Mutating a minibinder against mouse class II histocompatibility antigen M alpha

The target was the mouse class II histocompatibility antigen, M alpha chain, Ig-like C1-type domain.

Target sequence: PKLEGQIPVSRGLSVAEVFTLKPLEFGKPNTLVCFISNLFPPTLTVNWQLHSAPVEGASPTSISAVDGLTFQAFSYLNFTPEPFDLYSCTVTHEIDRYTAIA

Starting minibinder sequence: PAFTIRSRRGRTYTVFPARRGPDRIAFTVVDEEGRAYPGPIASSMRRLRRLARIMVEHISAYADQ

In silico complex, binder last:
């Protein structure tokens, strides 16, 4: 599988997904989680945005080994949901950058 | 096809997938009290099951605080 990730058409790139720790309720404090999987090497930068503007205060990114070949990472952002807010998680991994929208 | 996940902390969650396209499957996690947590879009059922497990373990851990 790892050797197949080096083929130009399919490289097995890292992916990011976003979810929350509590049901969404406007005005009630909550936490966004950006989950990054299939990560190698285990280095990355995670940035959060609200309406494309940077948001600070995310927890330090937690990186852990999955199977001795790849890693996964979590970034947590405390927030209070409000109507029409659009949050996103942007991951920079080596030369790749990608964004998961909440 | 809904399925259940029992967290390491012993809480039970039900996952409801809903296909939105060829590589886009939405899902919702529902806890024992009926509260719904929307999940991210998954590209396959295998990915969906992994994401649901990760969500359930995080949600369950915070429910005990």
């Amino acid at each position: 599988p790892k050797l197949e990730g080096q083929i130009p058409v399919s490289r097995g790139l890292s992916v990011a997904e976003v979810f929350t720790l509590k049901p969404l309720e406007f005005g009630k404090p909550n936490t966004l989680v950006c989950f990054i999987s299939n990560l190698f090497p285990p280095t990355l930068t995670v940035n959060w945005q609200l309406h494309s503007a940077p948001v600070e205060g995310a927890s330090p990114t937690s990186i852990s080994a999955v199977d001795g070949l790849t890693f996964q990472a979590f970034s947590y952002l405390n927030f209070t949901p409000e109507p029409f807010d659009l949050y996103s998680c942007t991951v920079t991994h080596e030369i790749d950058r990608y964004t998961a929208i909440a | 096809p809904a399925f259940t996940i029992r967290s390491r902390r012993g809480r039970t969650y039900t996952v409801f997938p809903a296909r939105r396209g060829p590589d886009r499957i939405a899902f919702t996690v529902v806890d024992e009290e009926g509260r719904a947590y929307p999940g991210p879009i998954a590209s396959s059922m295998r990915r969906l099951r992994r994401l649901a497990r990760i969500m359930v373990e995080h949600i369950s851990a915070y429910a005990d605080q």

Every structure and binding effect described here was computed rather than measured.

Round 1. The binder was modified through Leu51Asn, and its predicted affinity fell. Leu51, on the binder's helix, had rested against target Glu17 and Phe35, whereas the variant could not be placed reliably. Asparagine is close to leucine in size but polar, so it probably made a poor partner for the aromatic ring. The starting sequence remained the working design.

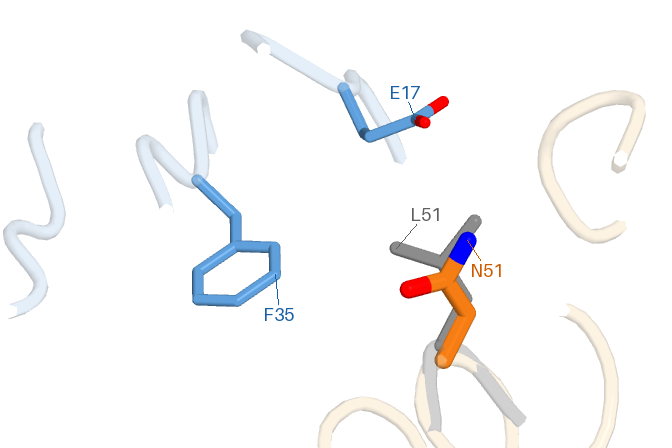
Leu51Asn beside target Glu17 and Phe35, with the old side chain in gray, the new one in orange and target residues in blue. These views use one predicted model apiece and draw its polar contacts as dashes; a bond that most other predictions lack is treated as absent in the text.

Round 2. The Arg47Thr + Leu51Ile variant showed slightly reduced predicted binding and was set aside. Binder Arg47 had formed a salt bridge with target Glu17 and a hydrogen bond to target Ser37. Threonine lacks arginine's reach and charge, while isoleucine keeps leucine's hydrophobicity in a different shape. Either change could have mattered, and the variant's binding geometry was uncertain.

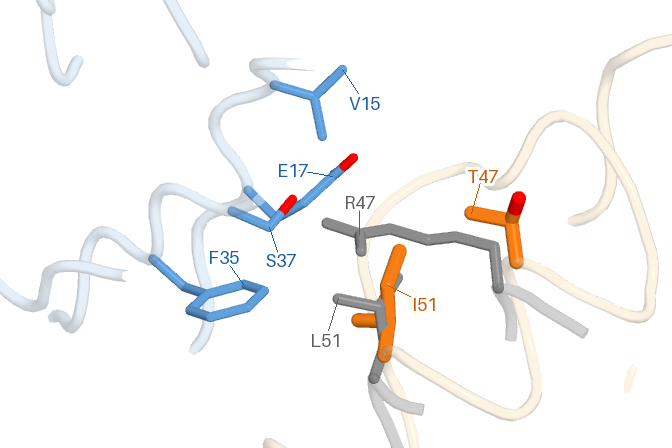
Arg47Thr + Leu51Ile with target Val15, Glu17, Phe35 and Ser37.

Round 3. So, Ile41Lys + Ile54Val versus the working design: the variant was predicted to bind tighter, and both mutations were kept. Binder loop position 41 made no lasting target contact before or after. On the helix, Val54 met target Phe19, Phe35 and Phe74, as isoleucine had. The smaller side chain may have fitted this aromatic cluster more comfortably, but the round could not separate the two mutations.

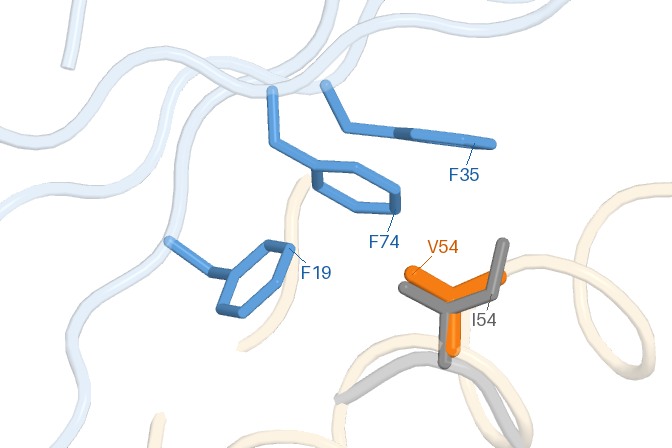
Ile54Val with target Phe19, Phe35 and Phe74.

Round 4. Met55Val was introduced into the binder's helix, and modelled affinity dropped. Valine still touched target Phe19, as methionine had, but farther along the helix Ile59 and Tyr62 lost their packing against target Leu21. Replacing a long, flexible side chain with a short, branched one may have altered how the helix lay on the target. Met55 stayed.

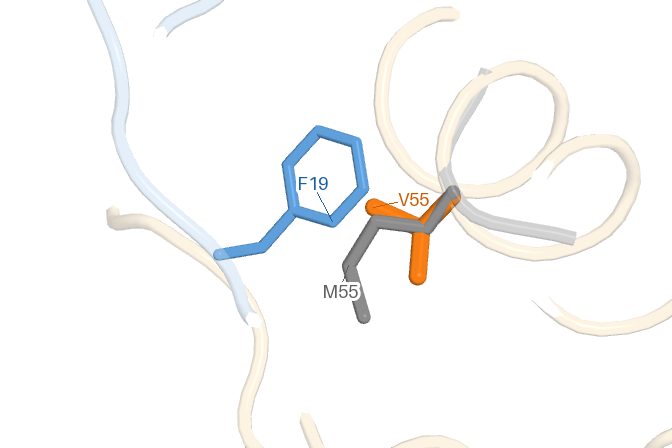
Met55Val with target Phe19.

Round 5. The Tyr37Val + Ile59Tyr variant showed greatly reduced predicted binding and was discarded. Tyr37, on a binder strand, had covered the target loop of Leu21, Lys22 and Pro23, while binder Ile59 met that same leucine from the helix. No dependable arrangement emerged for the variant. Removing one ring may have left a gap, and adding another may have caused crowding.

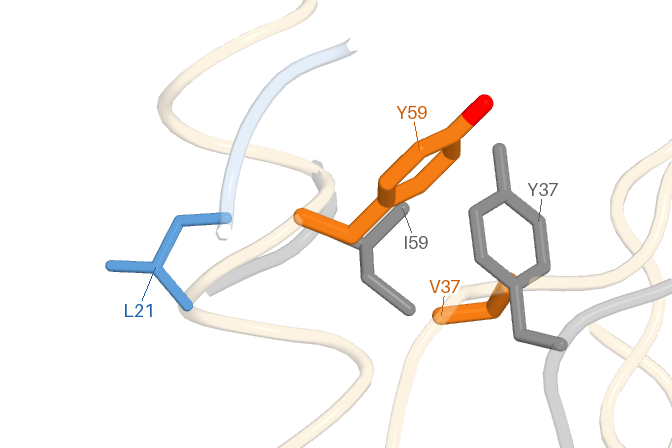
Tyr37Val + Ile59Tyr near target Leu21, with the old binder superimposed on the new pose.

Round 6. Set against the working design, the Tyr62Asp variant was predicted to bind tighter. In the working design, the helix's Tyr62 lay against target Leu21 and Lys22 and hydrogen-bonded to the lysine. Aspartate preserved the leucine contact and formed a salt bridge with the lysine, suggesting that a complementary charge was worth more here than a large ring. Asp62 was carried forward.

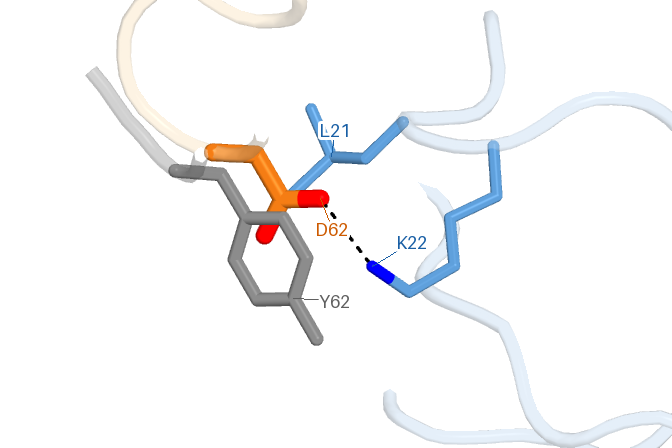
Tyr62Asp with target Leu21 and Lys22.

Round 7. The binder was altered through Leu48Ala + Val54Ile, and its predicted affinity held about steady. Helix position 48 had no persistent target contact in either form, and Ile54 touched the same target phenylalanines as valine. Both mutations might have been neutral, or their effects might have cancelled. Neither was kept.

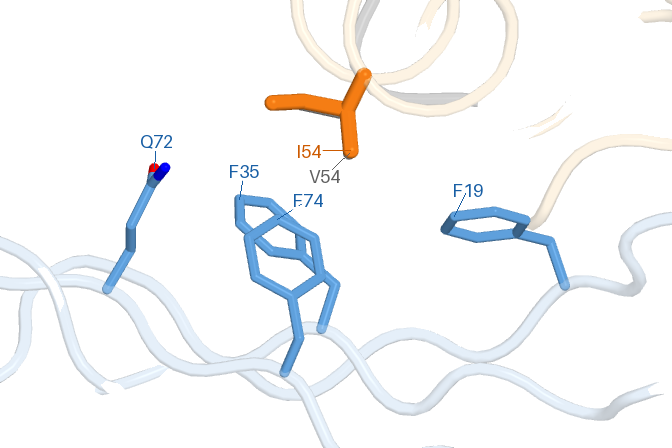
Val54Ile with target Phe19, Phe35, Gln72 and Phe74.

Round 8. The Arg53Gln variant showed improved predicted binding and became the working design. Neither residue at this binder helix position engaged the target steadily, so the contacts did not explain the gain. One possibility was that removing a positive charge eased repulsion within an arginine-rich helix.

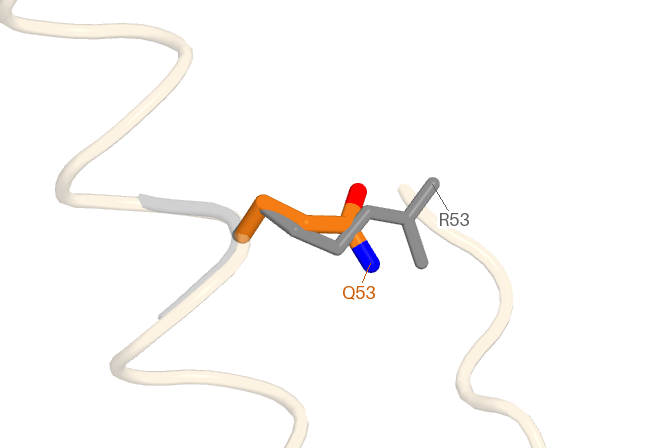
Arg53Gln, with no target residue near enough to draw.

Round 9. So, Arg35Tyr + Asp62Tyr versus the working design: the variant was predicted to bind far more weakly. Arg35, on a binder strand, had leaned on target Pro23, and binder Asp62 had paired with target Lys22. The variant's placement was uncertain. Undoing round 6 probably contributed, but the cost of replacing Arg35 could not be separated out. Both mutations were dropped.

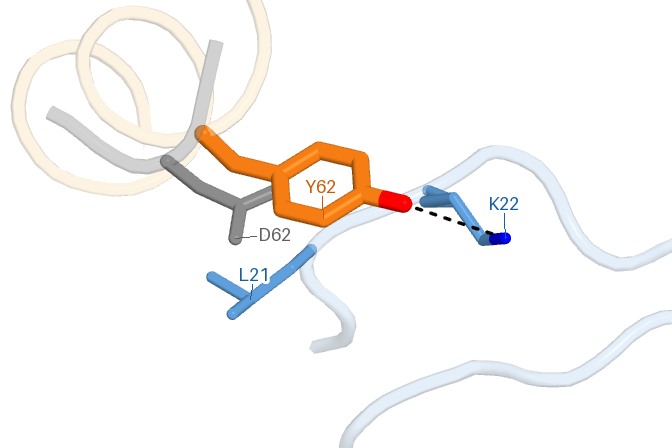
Asp62Tyr with target Leu21 and Lys22.

Round 10. With Val54Ile + Asp62Tyr, the binder's computed affinity fell sharply. Ile54 retained the contacts with target Phe19, Phe35 and Phe74. Binder Tyr62 lay against target Leu21 and Lys22, but the salt bridge was gone. That loss was a likely contributor, perhaps compounded by extra bulk at position 54, and the working design was left unchanged.

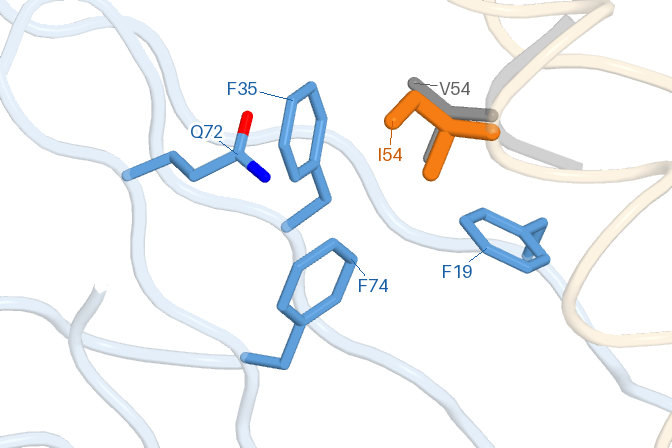
Val54Ile beside target Phe19, Phe35, Gln72 and Phe74.

Round 11. The Tyr37Asp + Asp62Tyr variant showed much weaker predicted binding and was rejected. It had no trustworthy bound arrangement, so only the old contacts offered clues. The exchange removed both the binder ring that covered target Leu21, Lys22 and Pro23 and the carboxylate that paired with that lysine. An aromatic group and an acid apparently could not simply trade places around this loop.

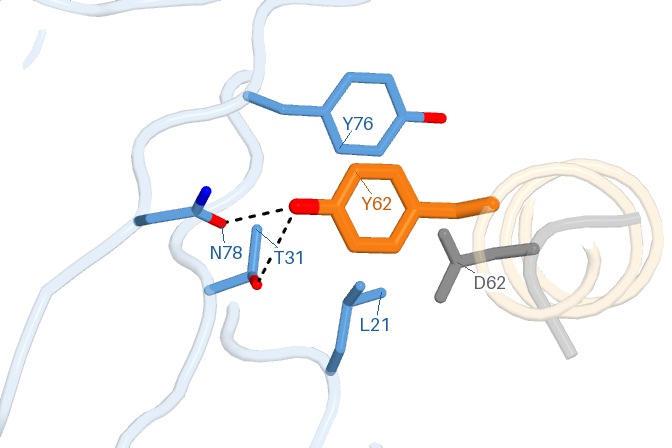
Asp62Tyr with target Leu21, Thr31, Tyr76 and Asn78, the old binder overlaid on the new pose.

Round 12. Compared with the working design, the Ala36Pro variant was predicted to bind more weakly. Both residues only grazed target Pro23, but binder Arg35 lost its contact with that proline, and binder His58 lost its contact with target Leu21. Proline restricts the backbone and lacks an amide hydrogen, so it may have distorted the binder strand and shifted nearby packing. Ala36 was retained.

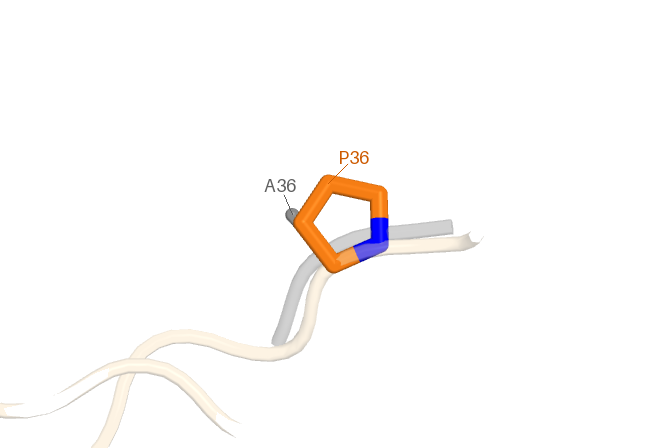
Ala36Pro, with no target residue close enough to show.

Round 13. The binder was modified through Tyr37Trp + Arg47Asn, and its expected affinity stayed about level. Trp37 still covered target Leu21, Lys22 and Pro23 and added hydrogen bonds to the backbone of the leucine and lysine. Binder Asn47, however, gave up arginine's links to target Glu17 and Ser37. A gain at one site may have offset a loss at the other. Neither mutation was adopted.

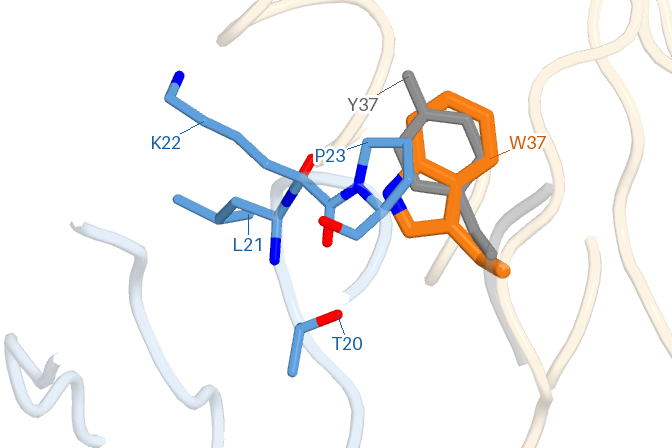
Tyr37Trp with target Thr20, Leu21, Lys22 and Pro23.

Round 14. The Val54Ile variant showed reduced predicted binding, so valine stayed. Both side chains met target Phe19, Phe35 and Phe74, leaving no changed partner to explain the result, though the extra carbon may have crowded the rings. This isolated comparison supported a role for valine in round 3. It also hinted that Leu48Ala had masked a penalty in round 7, although the working design had since gained Gln53.

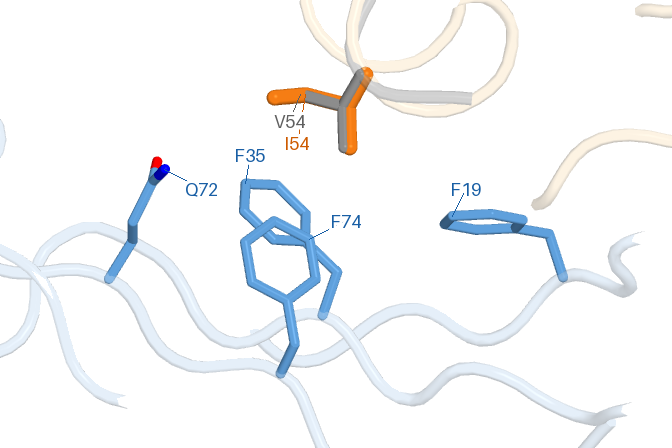
Val54Ile alongside target Phe19, Phe35, Gln72 and Phe74.

Round 15. So, Ala18Glu + Pro38Ala versus the working design: the variant bound tighter in the prediction, and both mutations were carried forward. Binder strand position 18 had no regular target partner either way. Ala38 just brushed target Phe19, where proline had made no stable contact. So light a touch explained little. A more relaxed strand or a less positive binder might have helped, but neither mutation was tested alone.

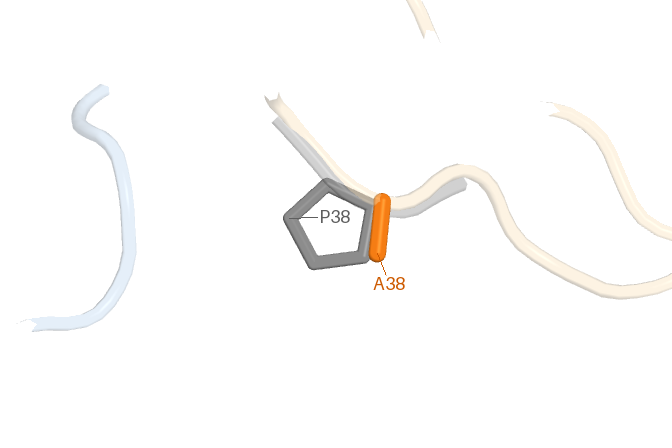
Pro38Ala, with no target residue within drawing distance.

Round 16. Arg8Asp + Gly21Glu was introduced into the binder, and predicted affinity remained about the same. Neither loop position 8 nor strand position 21 held a contact with the target, before or after. Making the binder more negative therefore seemed to bring no general benefit, and the pair was not kept.

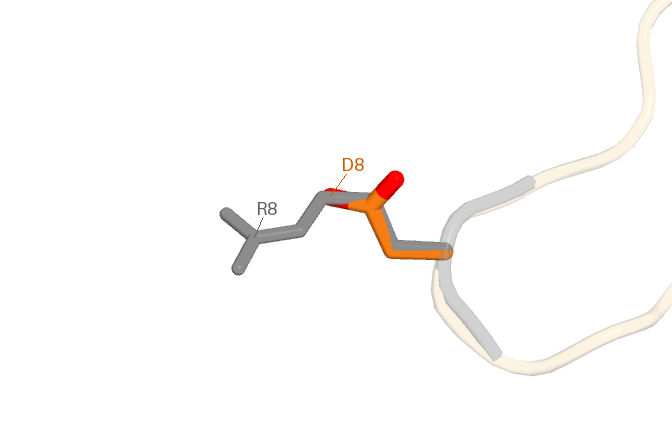
Arg8Asp, with no target residue near enough to appear.

Round 17. The Pro40Val variant showed weaker predicted binding and was set aside. Pro40, in a binder loop, had rested on target Glu17. Val40 instead made a backbone hydrogen bond with target Val18, while the backbones of binder Ala36 and Ala38 bonded to target Leu24 and Thr20, respectively. Meanwhile, binder Arg47 lost target Glu17 and Ser37, and binder Arg50 lost its hydrogen bond to target Gln72. The new strand-like pairing apparently did not repay the loss of these helix contacts.

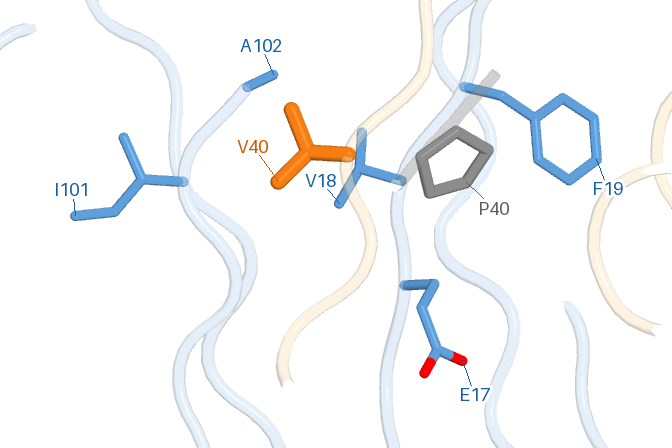
Pro40Val with target Glu17, Val18, Phe19, Ile101 and Ala102.

The best design overall came from round 15 and carried Ala18Glu + Pro38Ala + Ile41Lys + Arg53Gln + Ile54Val + Tyr62Asp. It was predicted to bind far better than the starting design, and its interface was modelled with confidence.

Final sequence: PAFTIRSRRGRTYTVFPERRGPDRIAFTVVDEEGRAYAGPKASSMRRLRRLAQVMVEHISADADQ

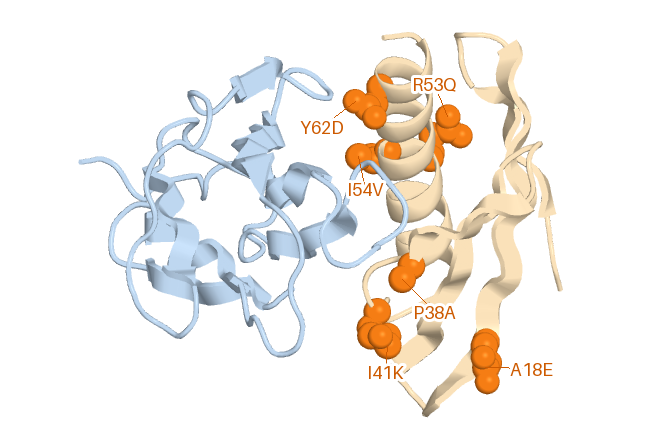
The whole final complex, with the target in pale blue, the binder in pale orange and side chains that differ from the start as orange spheres.

The predictions favored a binder helix with a hydrophobic face against the target's aromatic strand residues. Binder Leu51 met target Phe35, Met55 met target Phe19, and a compact Val54 touched both rings and target Phe74. Binder His58, never varied, lay against target Phe19, Leu21, Phe74 and Tyr76 and hydrogen-bonded to the tyrosine.

Around the target's Leu21 to Pro23 loop, the favored binder offered a large aromatic residue at 37, flanking contacts from Arg35 and Ile59, and an acid at 62 to pair with target Lys22. Elsewhere it kept Pro40 against target Glu17, a long, positive Arg47 reaching target Glu17 and Ser37, and Arg50 bonding to target Gln72. Gln53 was also preferred, despite having no steady target contact.

On their own, a polar asparagine at binder position 51, a larger isoleucine at 54, valine at 40 or 55, proline at 36 and tyrosine at 62 were each disfavored. Small residues at 37 also looked worth avoiding, although they were only tried alongside other mutations. Overall, the predictions favored close-fitting side chains and well-placed charge pairs, and did not reward extra hydrogen bonds that came at their expense.